# Side-chain swaps in an antibody Fv against a phage tail tube assembly chaperone

The antibody Fv covered a surface of helices and loops on a phage tail tube assembly chaperone from Oenococcus oeni, including an acidic stretch and several nonpolar patches. All structures and outcomes came from comparing computed models, and none was measured.

Target: MKILVKEFQEKPFEVPSSNRNVKKSLKIQISMNEADDIKDKSPLEIFKIRESNLDEMKIFIVETLRLNPKQIEKYDDLDVYSQIPSIAGHISGRLLGVPEDVFQKSVEEADKAKK

Starting design: VH: EVQLVQSGAEVKKPGESLKISCKGSGYFAQYYPTGWVRQMPGKGLEWMGYIPRLGNLIRYSEKFKVQVTISADKSISTAYLQWSSLKASDTAMYYCARIAMTHGRLSFFDVWGQGTLVTVSS VL: DIVMTQTPLSLSVTPGQPASISCRSSQSVLSIFGTEKLHWYLQKPGQSPQLLIYEASNQFSGVPDRFSGSGSGTDFTLKISRVEAEDVGVYYCMQTLSRPWTFGQGTKVEIK

Folding the sequences together gives this model.
Amino acid sequence: MKILVKEFQEKPFEVPSSNRNVKKSLKIQISMNEADDIKDKSPLEIFKIRESNLDEMKIFIVETLRLNPKQIEKYDDLDVYSQIPSIAGHISGRLLGVPEDVFQKSVEEADKAKK
Amino acid sequence: EVQLVQSGAEVKKPGESLKISCKGSGYFAQYYPTGWVRQMPGKGLEWMGYIPRLGNLIRYSEKFKVQVTISADKSISTAYLQWSSLKASDTAMYYCARIAMTHGRLSFFDVWGQGTLVTVSS
Amino acid sequence: DIVMTQTPLSLSVTPGQPASISCRSSQSVLSIFGTEKLHWYLQKPGQSPQLLIYEASNQFSGVPDRFSGSGSGTDFTLKISRVEAEDVGVYYCMQTLSRPWTFGQGTKVEIK
Repeated sequence: MKILVKEFQEKPFEVPSSNRNVKKSLKIQISMNEADDIKDKSPLEIFKIRESNLDEMKIFIVETLRLNPKQIEKYDDLDVYSQIPSIAGHISGRLLGVPEDVFQKSVEEADKAKK
Repeated sequence: EVQLVQSGAEVKKPGESLKISCKGSGYFAQYYPTGWVRQMPGKGLEWMGYIPRLGNLIRYSEKFKVQVTISADKSISTAYLQWSSLKASDTAMYYCARIAMTHGRLSFFDVWGQGTLVTVSS
Repeated sequence: DIVMTQTPLSLSVTPGQPASISCRSSQSVLSIFGTEKLHWYLQKPGQSPQLLIYEASNQFSGVPDRFSGSGSGTDFTLKISRVEAEDVGVYYCMQTLSRPWTFGQGTKVEIK
């Protein structure tokens, strides 16, 4: 399938709807949503969970899009609090069957709320 | 415009089974996670669990985990809440609600169903 | 479980006057990505809950400007700058940081 991630290039990425990519997409969705469950954790534990989740999202994005070294450099300049989670959610959502226009609607609602 | 329409009020006896529904209407209803909230008569709101849009990992509040089953039929944009054996203490209003995401993560309930009143009495 | 404690539990307000509702969580509701997972709902008499404020301070689409939210960590406030008759009902704060997701006890707002 074609997934546009403008942060890395102007043309859509060709991402196979393989069993491997679908399984990776499910795993990252679980990891992202579980990382917020930090009840009763110390500040050090929370820091380690954040680092682990950021590492998992990077591996997922880099491997699934097959980013080249220049694109990985662009990745390292992205905002870890908004851009990276949004990109991971976009790719995994599309691979799990969310249409592009549903994703765009969710982004539009979030942008209205900030303004 | 997205709307959530719940099945009608139910009057049941203890020990009976029940399955109530929450159907999404509008263009994208089937793509959003659905949560369930209980409100006992004259009481506040209690989160019961949700069924995620992506994958099939259903999450329950421990309080409700063995009491109800949450499920969905995404082909008809419908979520379900089900009891195998009702108790009088299950008498309550039950709401479904759509879970919105911010930055790819679950965040808040943005659209609510009208509620389904379940009355369990002998 | 994260306990959400609202004060006051009941509030009687003269129309046109301000109102303020406090919500305290038993632990921080700040996500690892820097957002407060704290939301405010209004349940008008005989109606479903409706969202007012999400993620502590963001006004939801279509909500009147008189509603505002503030706070961080464990202490949050909903303010109504000028209470109107249509604002009567029960106000709930809710956290969605950690499962189980939990609501406050509710604050009943009435017009006197």

Binder residues are labelled VH or VL and numbered sequentially along each chain; unlabelled residues belong to the target. Each variant was built on, and compared with, the best design so far, called the working design.

## VL Q27→Y

Tyrosine replaced VL Q27, which lay against K39 from CDR-L1. The prediction was essentially unchanged, and the swap was not kept. The ring still met K39 and hydrogen-bonded to the I38 backbone, but VL D1 lost its salt bridge to K39, perhaps cancelling any benefit.

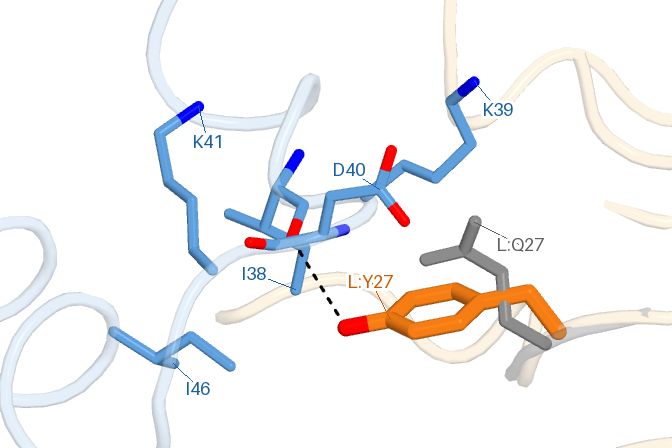
VL Q27→Y, with the old side chain gray, the new one orange, and target residues including I38, K39 and D40 blue. Here and below, any dashes link polar atoms that lie close in one sampled model; the description keeps to bonds found in a majority of the models.

## VH R105→H

In CDR-H3, VH R105 rested on M32 and formed a salt bridge with D36. Histidine brought a predicted loss and was dropped. The complex could not be modelled reliably, but a shorter, mostly neutral side chain would probably pair poorly with the aspartate.

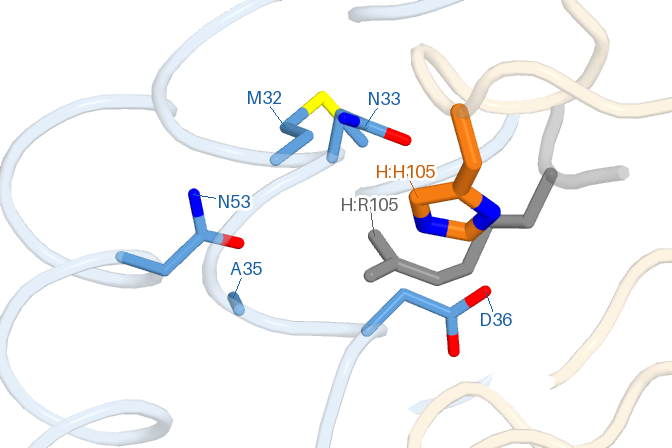
VH R105→H with target M32, N33 and D36.

## VL R99→Y

VL R99 in CDR-L3 formed salt bridges with E34 and D37 and a backbone hydrogen bond to K39. Tyrosine left the prediction level and was not adopted. It leaned on D37 and preserved the backbone bond, suggesting that the positive charge was dispensable in this setting.

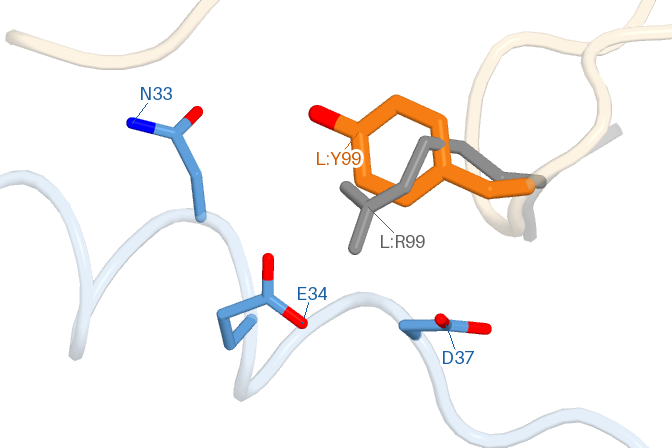
VL R99→Y with target N33, E34 and D37.

## VH G55→L

Leucine was placed at VH G55, a CDR-H2 residue that only grazed L26. A predicted gain made this the working design. The new side chain settled against L26, probably burying nonpolar helix surface that glycine had left uncovered.

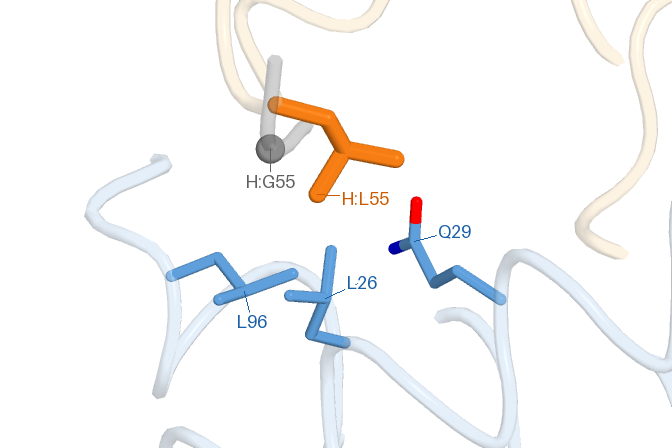
VH G55→L with target L26, Q29 and L96.

## VL K37→Y

VL K37 in CDR-L1, initially salt-bridged to D36, now made only marginal contact with it. Tyrosine caused a large predicted loss and was discarded. No dependable binding mode emerged. The faint contact hardly explained so much, though lost charge near D36 or crowding by the ring may have contributed.

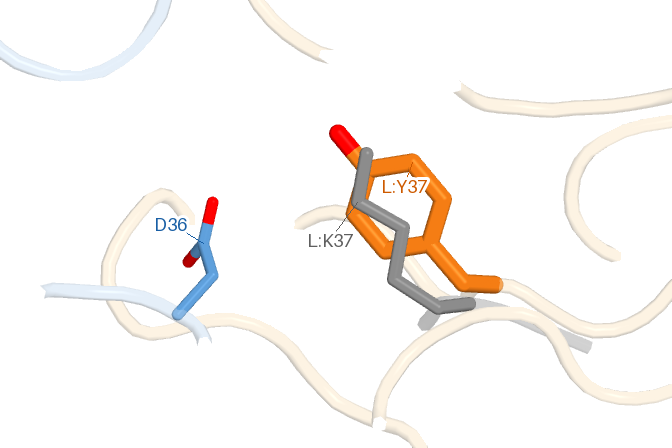
VL K37→Y with target D36.

## VH F28→G / VH Y32→L / VH R105→Q

Before these combined swaps, VH F28 lay on D101, V102 and K105, and VH Y32 brushed S106 and E109. VH R105 contacted M32 and N33 and paired with D36. The predicted loss was large, and none of the swaps was retained. With no reliable model, blame could not be assigned, although removal of the D36 salt bridge would fit the earlier histidine result.

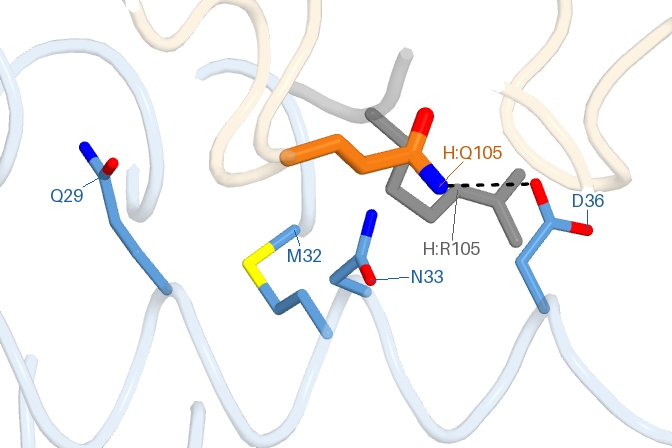
VH R105→Q with target M32, N33 and D36.

## VL R99→E

Glutamate reversed the charge of VL R99, then salt-bridged to E34. The variant was rejected after a large predicted loss, and its placement on the target was uncertain. Since neutral tyrosine had been tolerated, repulsion from E34 and D37 seemed a likelier cause than the missing salt bridge alone.

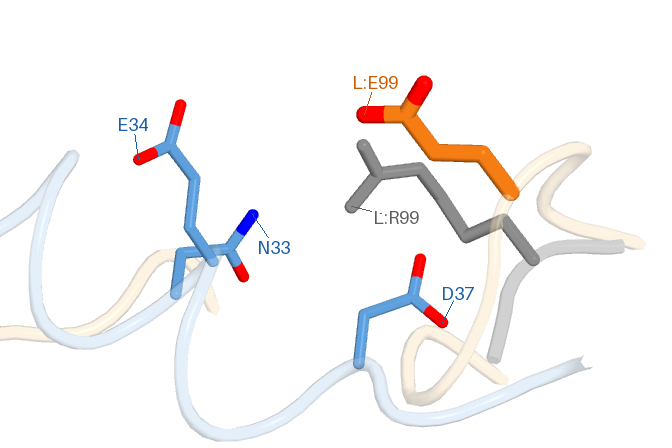
VL R99→E with target N33, E34 and D37.

## VH F28→G

This time the CDR-H1 ring of VH F28, which covered D101, V102 and K105, was removed on its own. The result was a predicted gain, and the swap was carried forward. Glycine scarcely reached V102, but neighboring VH Y27 now lay against D101 and hydrogen-bonded to it, possibly because the loop had more freedom. The loss in the triple variant therefore probably involved its other swaps.

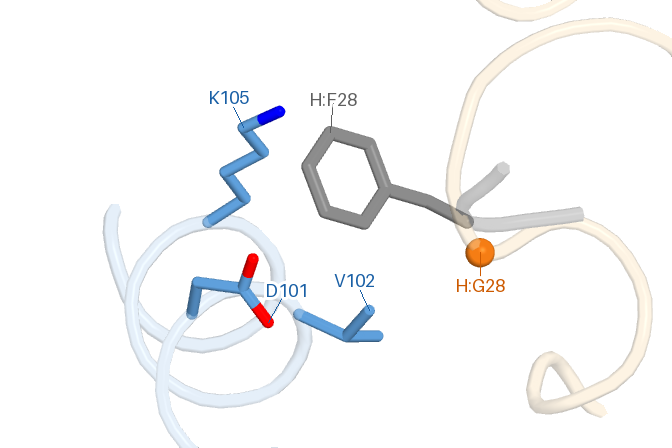
VH F28→G with target D101, V102 and K105.

## VH P52→N

VH P52 in CDR-H2 had no consistent target contact. Asparagine produced a predicted gain and entered the working design. Its amide hydrogen-bonded to E34, as did VH Y50, while VH L57 also closed against that glutamate. Unlike proline, asparagine can donate hydrogen bonds to a carboxylate, and this network apparently outweighed VL contacts lost at A35 and D36.

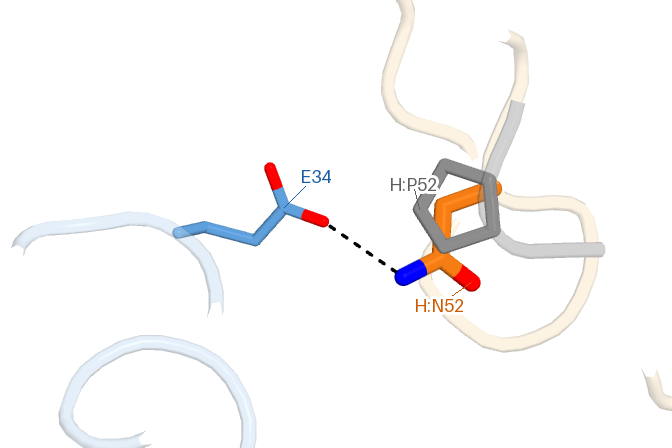
VH P52→N with target E34.

## VH R59→S / VL G34→I / VL F60→Q

Of the residues swapped here, VH R59 held E34 through a salt bridge and a hydrogen bond to its backbone. VL G34 only skimmed Y81, as VL F60 did E109. Together the swaps yielded a predicted gain, and all were kept.

VL I34 nestled against Y81, VH S59 had no steady partner, and VL Q60 just reached A113. Elsewhere, VH L57 met I30, and VL R99 shifted a hydrogen bond from the backbone of E34 to that of N33. Covering the Y81 ring was a plausible benefit, but no swap was tested separately.

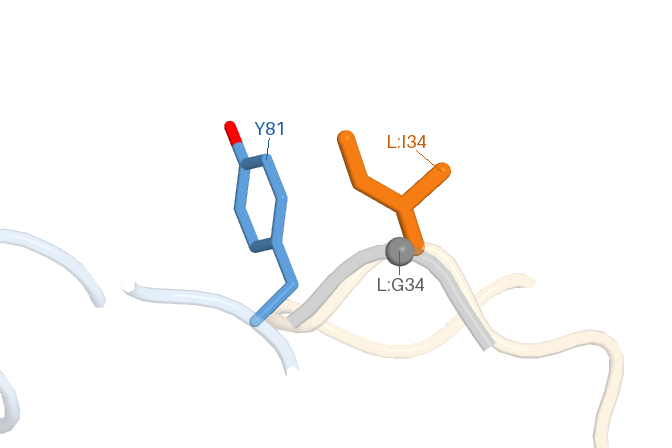
VL G34→I with target Y81.

## VL R99→H

Histidine replaced VL R99, which paired with E34, hydrogen-bonded to the N33 backbone and held K39 through its own backbone. A predicted loss followed, so arginine stayed. Histidine made backbone bonds to D37 and K39, while E34 lost both the salt bridge and its hydrogen bonds from VH Y50 and VH N52. Arginine may have mattered more than when tyrosine was tried, because VH R59 no longer supplied a positive partner for E34.

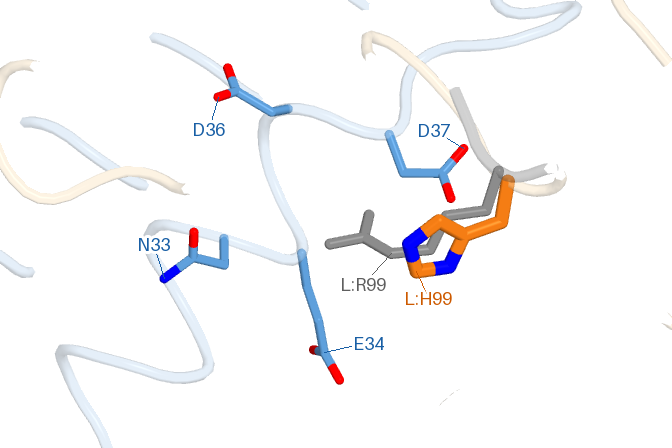
VL R99→H with target N33, E34 and D37.

## VH H103→N

VH H103 in CDR-H3 sat against S82 and hydrogen-bonded to S86. Asparagine gave neither a predicted gain nor a loss, and histidine remained. Both contacts survived, suggesting that a smaller polar group could do the same job.

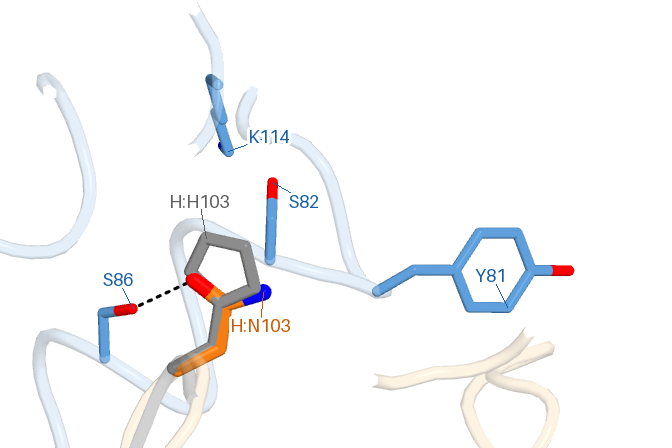
VH H103→N with target S82, S86 and K114.

## VH L55→R

Arginine was tried at VH L55, which by now rested on Q29 and I30. The predicted loss was large, and leucine was retained. Arginine touched and hydrogen-bonded to Q29 but gave up I30, and VH Y27 and VH Y31 slipped off V102. A long, charged side chain probably suited this partly nonpolar site poorly and disturbed the adjacent loop.

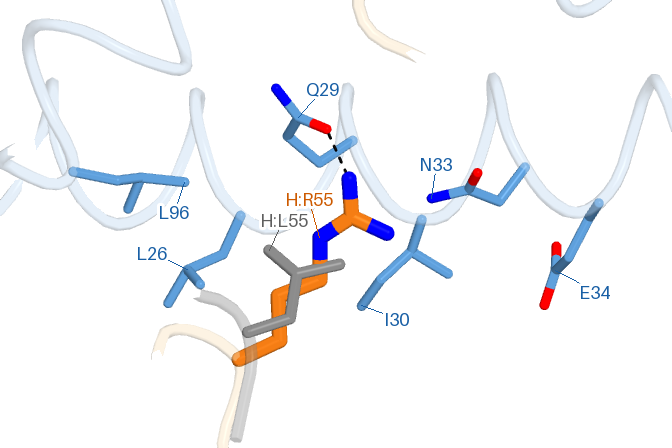
VH L55→R with target L26, Q29 and I30.

## VL S57→P

Proline replaced VL S57, a CDR-L2 residue without lasting target contact. The prediction held steady, and the swap was left out. Proline also made no stable contact, consistent with a position outside the interface.

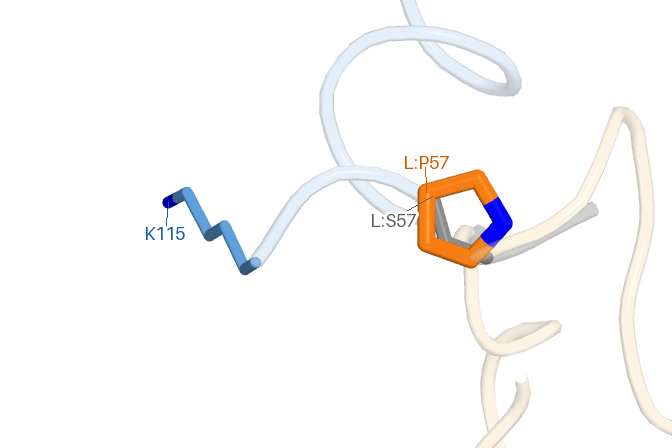
VL S57→P with target K115.

## VH Y32→A

VH Y32 in CDR-H1, lightly touching S106, was trimmed to alanine. This made no appreciable predicted difference, so tyrosine stayed. Alanine found no regular partner, and VH L54 traded V98 for Q29. The ring seemed to contribute little.

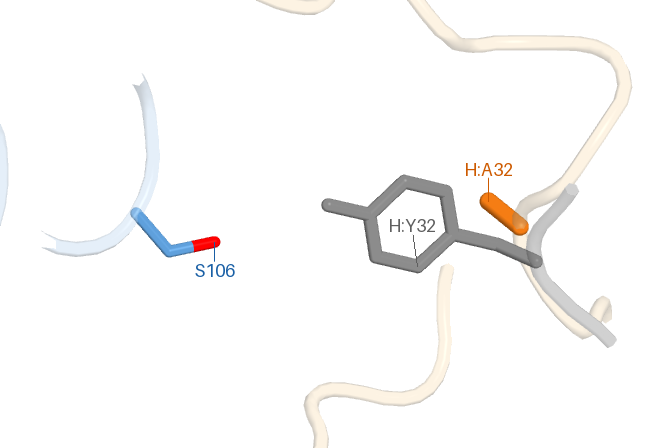
VH Y32→A with target S106.

## VH L54→Y

VH L54 in CDR-H2 lay on the nonpolar pair L96 and V98. Enlarging it to tyrosine led to a predicted loss, and the variant was set aside. The ring kept both contacts, but VH N52 lost its hydrogen bond to E34 and VH Y50 its packing there. The extra bulk may have displaced the loop.

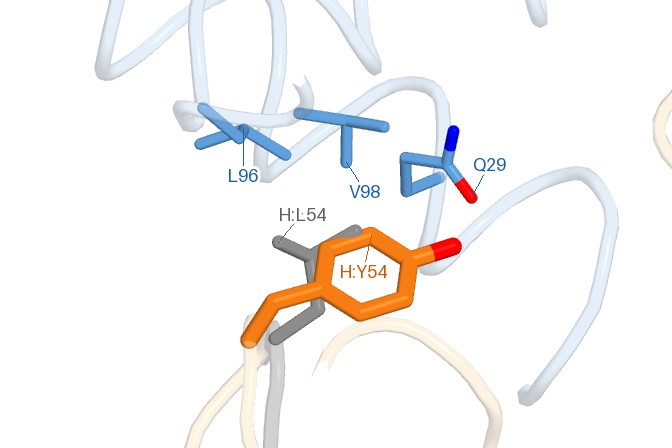
VH L54→Y with target Q29, L96 and V98.

## The final design and the target's preferences

The best design carried VH F28→G / VH P52→N / VH G55→L / VH R59→S / VL G34→I / VL F60→Q. It showed a large predicted gain over the start, with a confidently modelled interface.

Final design: VH: EVQLVQSGAEVKKPGESLKISCKGSGYGAQYYPTGWVRQMPGKGLEWMGYINRLLNLISYSEKFKVQVTISADKSISTAYLQWSSLKASDTAMYYCARIAMTHGRLSFFDVWGQGTLVTVSS VL: DIVMTQTPLSLSVTPGQPASISCRSSQSVLSIFITEKLHWYLQKPGQSPQLLIYEASNQQSGVPDRFSGSGSGTDFTLKISRVEAEDVGVYYCMQTLSRPWTFGQGTKVEIK

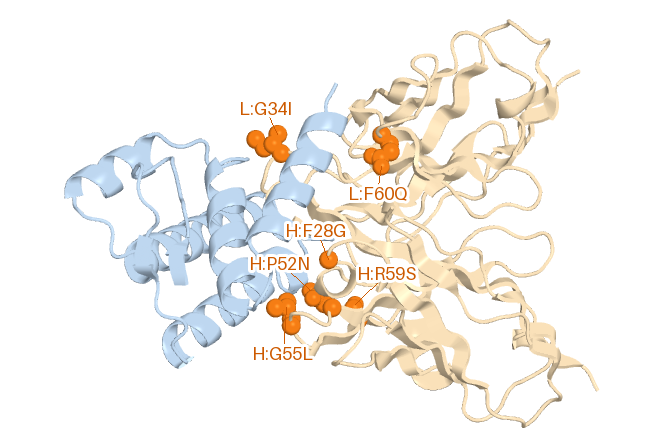
The final complex, with the target pale blue, the binder pale orange and side chains that differ from the start as orange spheres.

Along the acidic stretch, the predictions favored positive charges and hydrogen-bond donors: VH R105 facing D36, and VL R99, VH Y50 and VH N52 around E34. VL K37 was also better left as lysine.

On either side, they favored nonpolar cover. Leucine suited VH 54 against L96 and V98, and VH 55 against Q29 and I30. VL I34 covered Y81, though its contribution was never isolated. VL I32 and VL F33 packed broadly on the target but were not varied. Glycine was preferred at VH 28, beside the contact between VH Y27 and D101, while either histidine or asparagine served at VH 103.

The predictions argued against negative charge at VL 99, histidine at VL 99 or VH 105, arginine at VH 55, and tyrosine at VH 54 or VL 37. Even a swap that kept its own contacts fared worse when the modelled network around E34 loosened.